The target was the HK97 gp10 family phage protein from Cetobacterium.

Target sequence: MSLDKLSKDLMKLANSINNGKDSKEFLRKSGNKLKNKTLSVAKSRVNESTGNYIKSIKRGKVYDFKGALAVRTYSTAPHAHLIEYGYIKKDRTGKEHGFQRGKHVFMTAQKDFEDEFYNDTQNFIDDVLMKNEFK

Starting binder: MKLEEFIEKLAEEAAERLVQMEPLSDTEVVLVAGPFSEYMIPALLMIQRAMDETDDEEERKELEELKKEVRKIFKEAYKEAAKERR

Predicted complex (target, then binder):
Amino acid sequence: MSLDKLSKDLMKLANSINNGKDSKEFLRKSGNKLKNKTLSVAKSRVNESTGNYIKSIKRGKVYDFKGALAVRTYSTAPHAHLIEYGYIKKDRTGKEHGFQRGKHVFMTAQKDFEDEFYNDTQNFIDDVLMKNEFK
Amino acid sequence: MKLEEFIEKLAEEAAERLVQMEPLSDTEVVLVAGPFSEYMIPALLMIQRAMDETDDEEERKELEELKKEVRKIFKEAYKEAAKERR
């Protein structure tokens, strides 16, 4: 058996694992962690009387993203981009009255989760390797 | 092709194609872990098999270092991709 054939067989195995039940579960769990971090930042930075922005923050379904499994954390609120990046304040006539700085809820949550996601991914890979090394 | 040469080729392909945590819109972050496992798993398994098959202690030591280098390359690529996203 050539090295090229062996490497192709191992890449097929990795791809099968990567698209399997364990990978989907890993992504759902990771997406929930990112959602929870996003909610924490939102609660600390966003003043709202209704809670509508907080309620709008969701974890999506696992889906195919450019050939790999993925999950997203997102907001359904129509004003979410204004909260994230800020906006020019206007009165009822459209006249400008200054600028509201962005709260950067998603950007901050992303940065704060970065190391944890890498570590969780490595632990997932190590678990997969342990299972296959014993078989 | 030698095992070390193959692993280096995999690492180069992974670095070119590594998919990150990606903001897709103003209020959306995507977590993608597939590229890590797609490239990292076969590389580590190939190295481990070579380590198990050799009786040469010096070769085993070199393979252990290659294994560490693979993990380091992927970690650096992940951190760099995350930085670009910000």

All structures and effects on binding described here were computed by a predictive model, and none was measured.

The first mutant carried E22I, T27L and Q48Y, and its predicted affinity fell. Binder loop residue E22 had rested on target F65, while T27 made a backbone hydrogen bond to target S75 and touched A80 and F106. Helix residue Q48 had no stable partner. The mutant could not be placed reliably on the target, leaving the cause unclear, and the starting binder remained the working design.

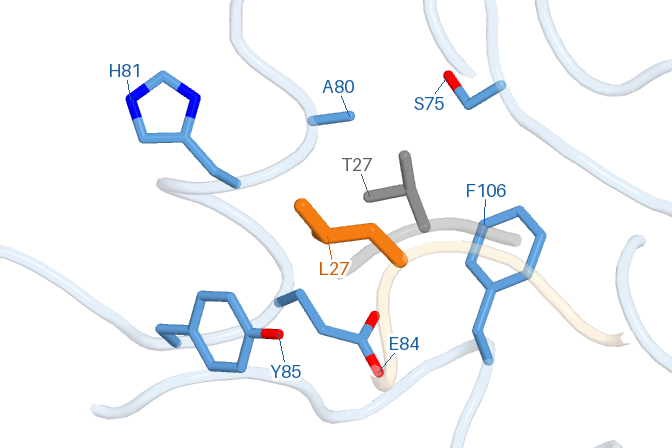
Binder T27L near target S75, A80 and F106, with the old side chain gray, the new one orange and target residues blue. Only one of the repeated predictions is pictured each time, with dashes for its possible hydrogen bonds; the text counts only contacts that most of the models share.

Checked in silico, E28Y, M46D, R49V and K75R looked like a large downgrade. No trustworthy pose emerged, but the old contacts suggested risks. Tyrosine could not replace the salt bridge from binder strand residue E28 to target R72, and aspartate put a charge where helical M46 had met target L3, L6 and L10.

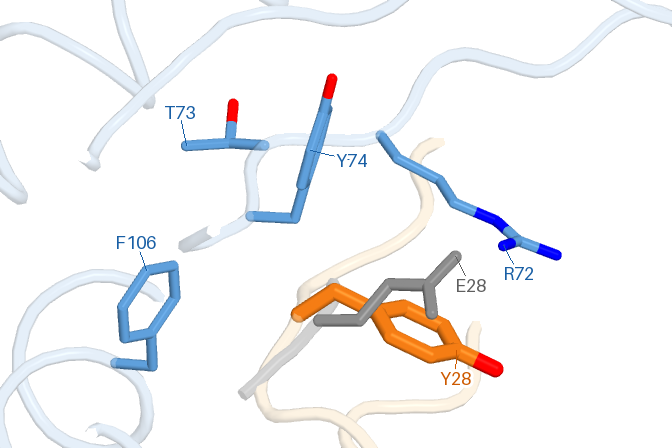
Binder E28Y near target R72 and Y74.

Against the working design, the D26L and L45F mutant ranked lower for predicted binding. In the binder's loop, L26 gained a backbone hydrogen bond to target Y85 but left H81. In its second helix, F45 kept target L10 and lost L129, perhaps because a rigid ring fitted poorly between those leucines.

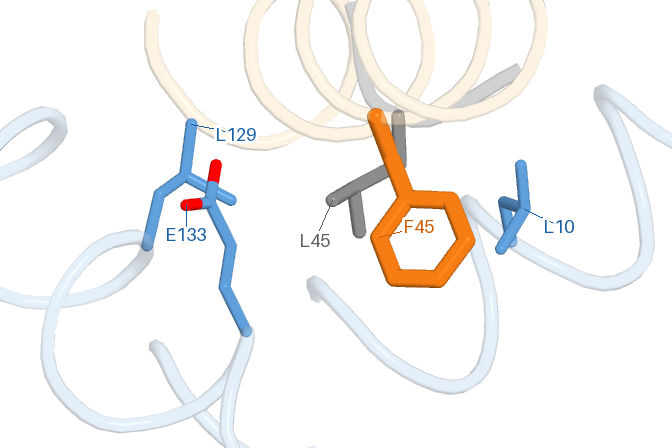
Binder L45F near target L10 and L129.

D26T, L31Q, F36W and E38Q together were a probable impairment. Binder strand residue L31 had nestled against target S30, L34, V71, F113 and F117. Glutamine preserved the backbone pairing and hydrogen-bonded to S30, but lost both phenylalanines, plausibly a poor trade in so greasy a pocket. Binder W36 also exchanged target T121 for F117.

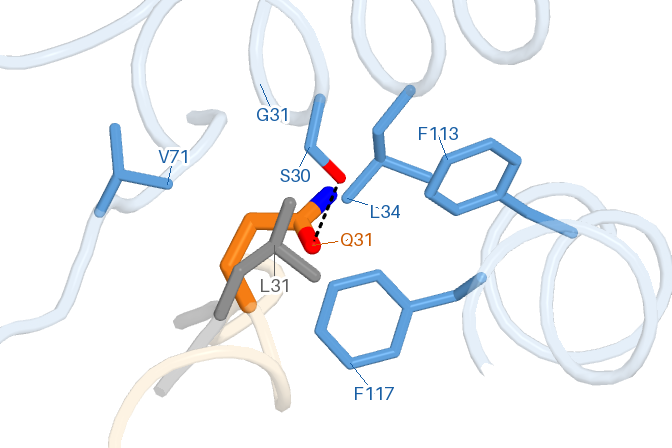
Binder L31Q among target S30, L34, V71, F113 and F117.

When the binder carried A33L, L45V, Q48Y and R71Y, its predicted affinity rose. At the start of the second helix, L33 kept alanine's contacts with target F26 and L27, reached S23 and formed a backbone hydrogen bond with L69. Binder V45 retained target L10 and L129, and Y48 hydrogen-bonded to target D126. In the third helix, Y71 gave up a salt bridge to D126 but lay against target Y118, N119 and Q122. Fuller packing may have helped, though no single mutation could be credited. This became the working design.

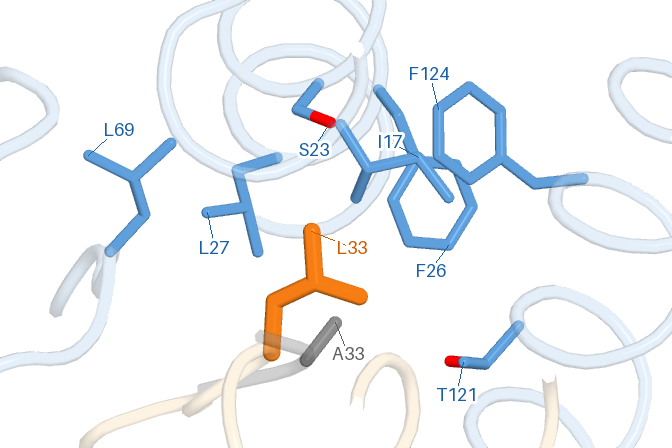
Binder A33L near target S23, F26, L27 and L69.

In silico, S25V, K67T and K75S looked like a wash and were not kept. The binder's third helix lost salt bridges from K67 to target D126 and from K75 to target D115. However, binder S75 hydrogen-bonded to D115 and binder K79 picked up a salt bridge to it, which may have compensated.

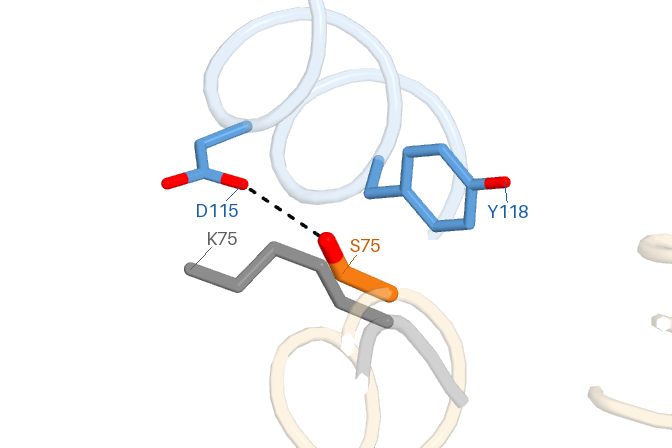
Binder K75S near target D115 and Y118.

The mutant with E28D, V29T, Y48W and F74E ranked far below the working design in predicted binding. Binder D28 still paired with target R72, but T29 lost target F106 and brought a hydroxyl into a largely nonpolar site. Binder W48 traded its hydrogen bond to target D126 for wider packing, and E74 lost target Y118. Replacing hydrophobic side chains with polar ones was a plausible cause.

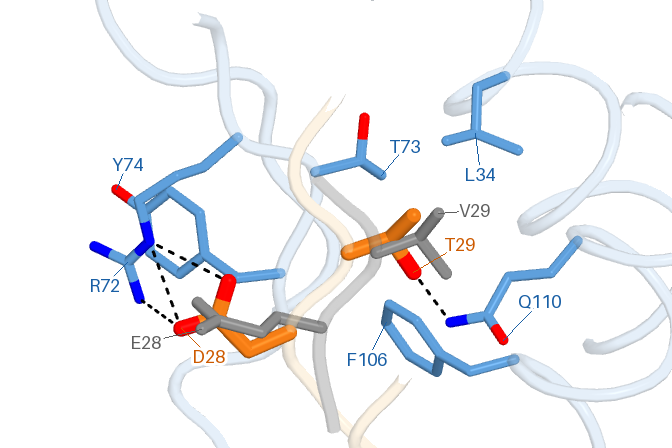
Binder V29T and E28D near target L34, R72, Y74 and F106.

E28A, Y48E and R49M amounted to a likely setback for binding. Binder A28 still touched target Y74 but could form no salt bridge with R72. Binder E48 left target D126, a like charge, for K135, while M49 settled on target L6. The lost polar bonds may have outweighed the new contacts.

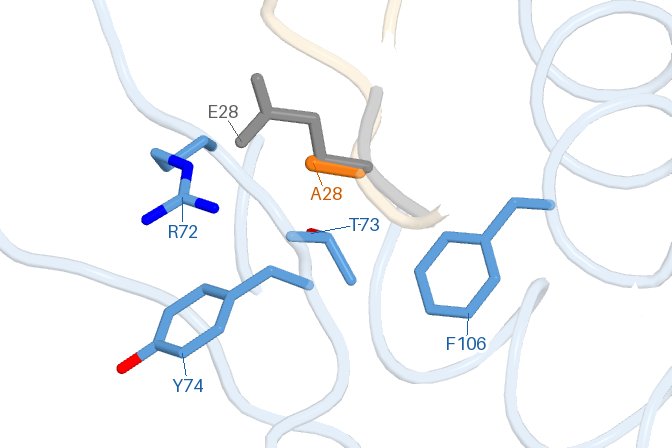
Binder E28A near target R72 and Y74.

With L33A, P35L, S37A and K75E, affinity was expected to fall. Binder A33 touched target F117 but lost S23 and the backbone bond to L69, undoing the earlier gains there. Binder E75 put a negative charge beside target D115, where lysine had made a salt bridge. Either could have hurt, and the working design stood.

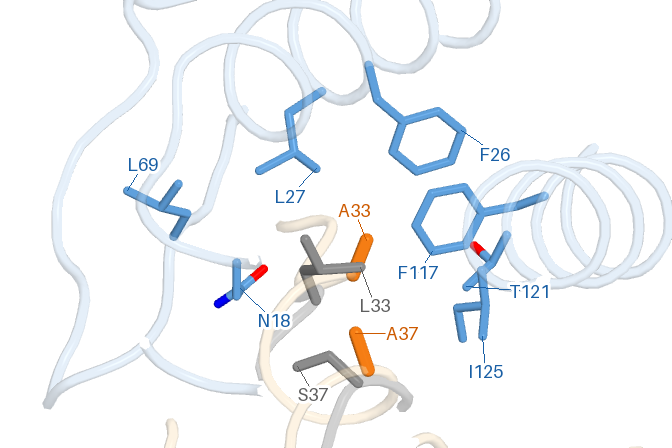
Binder L33A and S37A near target F26, L27, L69 and I125.

Modelled together, S37A and M51K looked like an upgrade and were carried forward. In the binder's second helix, S37 had only grazed target I17, N18 and I125, whereas alanine packed against I17. Alanine favors helices and may have suited these nonpolar neighbors. Position 51 had no lasting target contact either way, so its share was unknown.

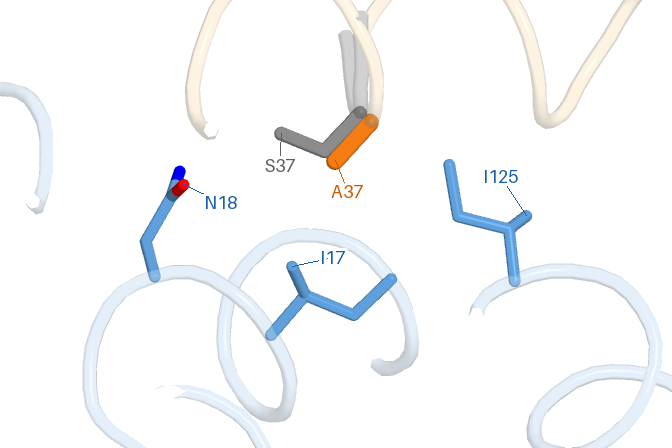
Binder S37A near target I17, N18 and I125.

The T27N, F36L and R49M mutant ranked higher for predicted binding and became the working design. Binder T27 had been resting on target A80 and H81; asparagine instead hydrogen-bonded to the backbone of target S75 through both its main chain and its side chain, possibly securing the loop ahead of the strand. Binder L36 kept target Y118 and T121 but released F117, and M49 had no stable partner.

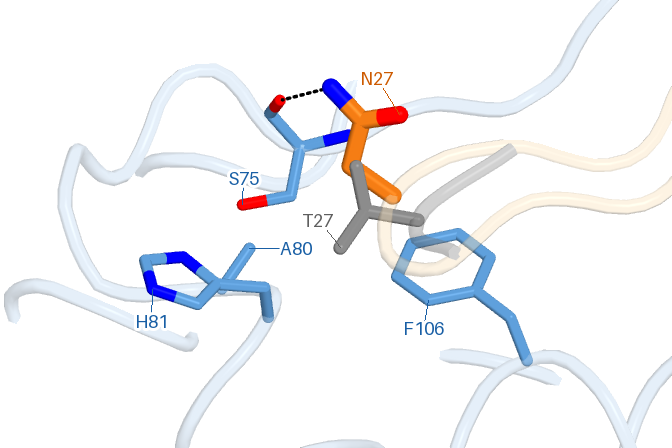
Binder T27N near target S75, A80 and H81.

L24V, E38L and R85A were a probable impairment. Shortening binder loop residue L24 removed its contact with target M107. Binder E38 had skimmed several target residues, including N15 and N18, while leucine only brushed A14. Binder A85 lost a faint contact with target Q110.

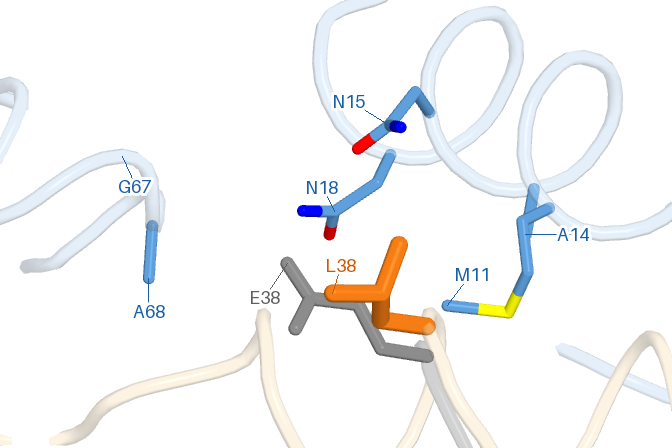
Binder E38L near target A14, N15 and N18.

With only L24V and E38L, predicted affinity also fell, so R85A was not needed for a loss. Binder L38 now packed on target M11 and A14, but V24 again missed M107. Either leucine's reach at 24 or a polar side chain at 38 seemed to matter.

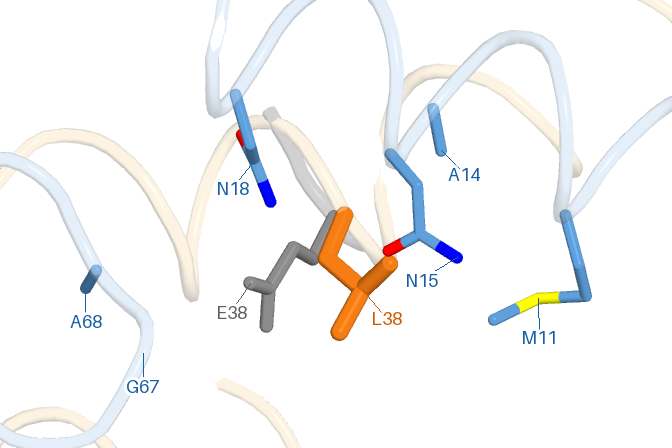
Binder E38L near target M11, A14 and N15.

Checked in silico, N27D, I41L and Y71R looked neutral and were not adopted. Binder D27 lost the bonds to target S75. Helix residue L41 exchanged target A14 for L13 and I125 while keeping L129, and binder R71 lost the bond to target D126 but made one to N119. Gains and losses may have cancelled.

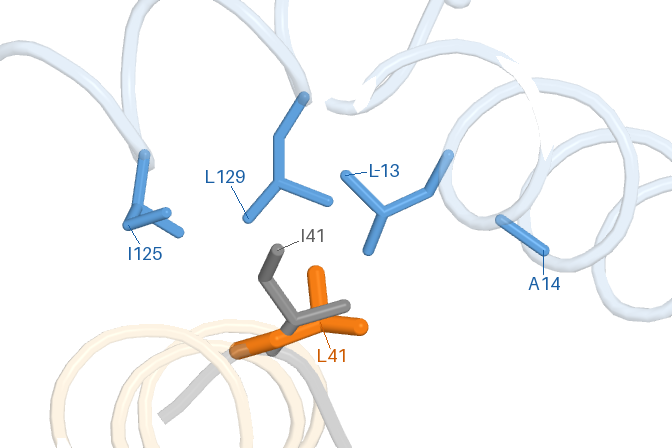
Binder I41L among target L13, A14, I125 and L129.

Compared with the working design, V29I, L31M and Y78M ranked far lower for predicted binding. Both binder strand residues kept all their partners, so their contacts did not explain the drop, although the fit could have changed. The clearest loss was in the third helix, where Y78 had spanned target E114, F117 and Y118, and methionine reached only Y118.

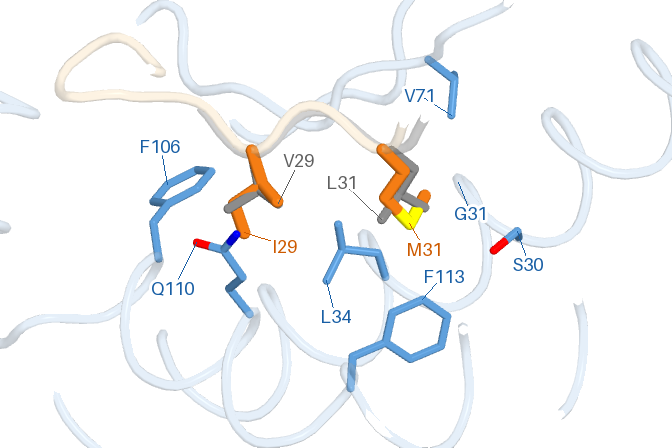
Binder L31M and V29I near target L34, V71, F106 and F113.

F6V, E38S, F74V and R86H were a probable large impairment. The binder's terminal R86 had made a salt bridge with target E114 and a hydrogen bond to Q110; histidine, shorter and mostly uncharged, kept only a contact with K111. In the first helix, V6 lost target D4 and S7. A new hydrogen bond from binder S38 to target N15 apparently could not make up for these losses.

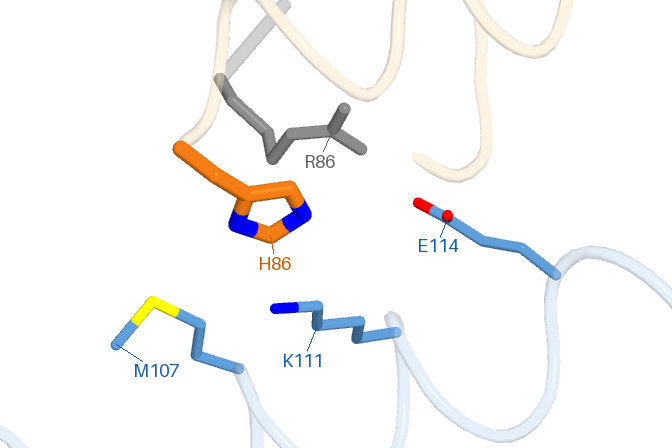
Binder R86H near target M107, K111 and E114, with the old binder laid onto the new pose.

When the binder carried K9R, N27D and L31F, its expected affinity fell sharply. Binder F31 lost side-chain packing on target S30 and V71 and touched E114, and binder R86 lost its salt bridge to E114. Position 9 had no steady partner, and N27D had already appeared in a neutral mutant, so suspicion fell on a ring too bulky for leucine's pocket.

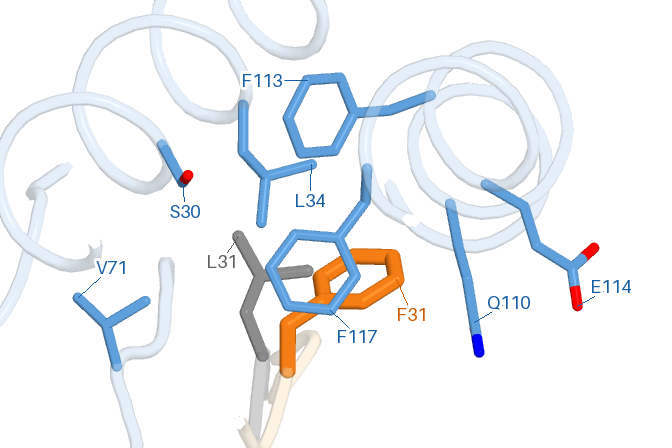
Binder L31F among target S30, V71, F113, E114 and F117.

In silico, V30I and A82M made no real difference and were not kept. Binder strand residue I30 reached target F65, and M82, in the third helix, rested on target E114. Both positions had only skimmed the target before, and extra contact there brought no evident benefit.

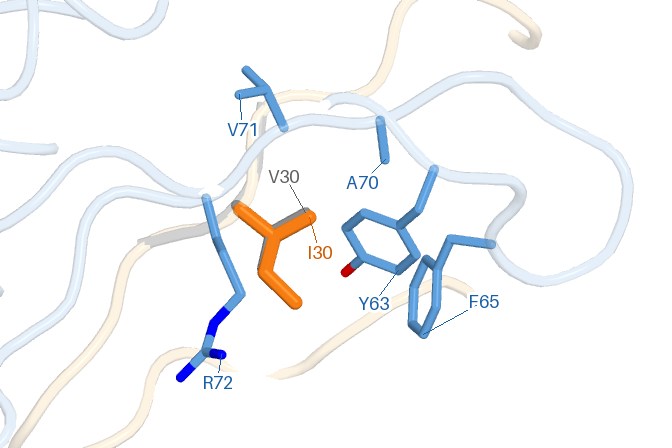
Binder V30I near target Y63, F65 and R72.

The V29M, M46F and Y48F mutant ranked below the working design for predicted binding. Binder M29 kept its backbone pairing but left target L34 for M107, suggesting a poorer fit than compact valine. Binder F46 added target L3 and S7, while F48 kept target F134 and lost K135.

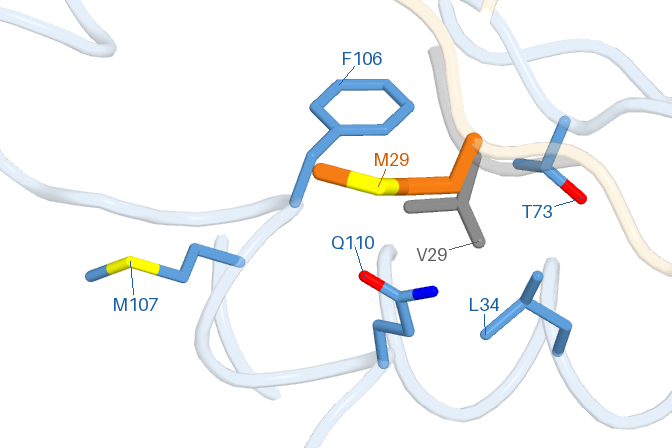
Binder V29M near target L34, T73, F106 and M107.

The best design overall was therefore the one completed by T27N, F36L and R49M, which also carried A33L, S37A, L45V, Q48Y, M51K and R71Y. It was predicted to bind far better than the start, with a confidently modelled interface.

Final binder: MKLEEFIEKLAEEAAERLVQMEPLSDNEVVLVLGPLAEYMIPALVMIYMAKDETDDEEERKELEELKKEVYKIFKEAYKEAAKERR

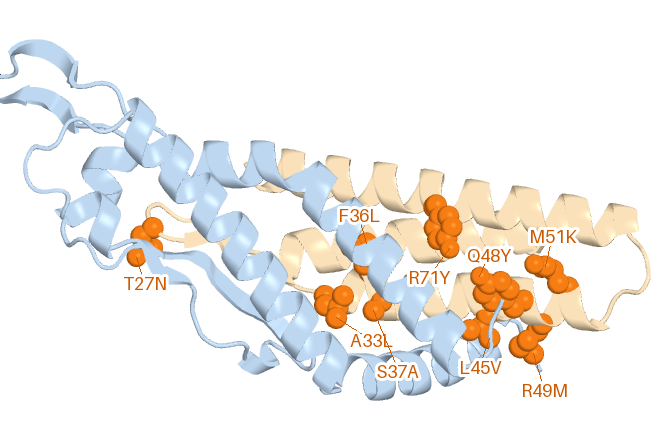
The final complex, with the target pale blue, the binder pale orange and side chains that differ from the start as orange spheres.

The predictions favored a binder that paired its backbone with the target's strand, through N27 to target S75, V29 to T73, L31 to V71 and L33 to L69. Along that stretch they preferred an acid at 28 for target R72, valine at 29 against target L34 and F106, and leucine at 31 against target F113 and F117. Every mutant that altered 29 or 31 fared worse, though always alongside other mutations.

In the second helix, they favored moderately sized nonpolar side chains: leucine at 33 against target F26 and L27, alanine at 37 beside target I125, and aliphatic residues at 41 and 45 facing target L10, A14 and L129. Around this core, the preferred design kept L24 on target M107, tyrosines at 48, 71 and 78, and basic K79 and R86 opposite target D115 and E114. The predictions argued against polar or oversized residues in the strand's pockets, acids facing the target's acidic helix, and trimming long-reaching side chains such as binder F6, Y78 and R86.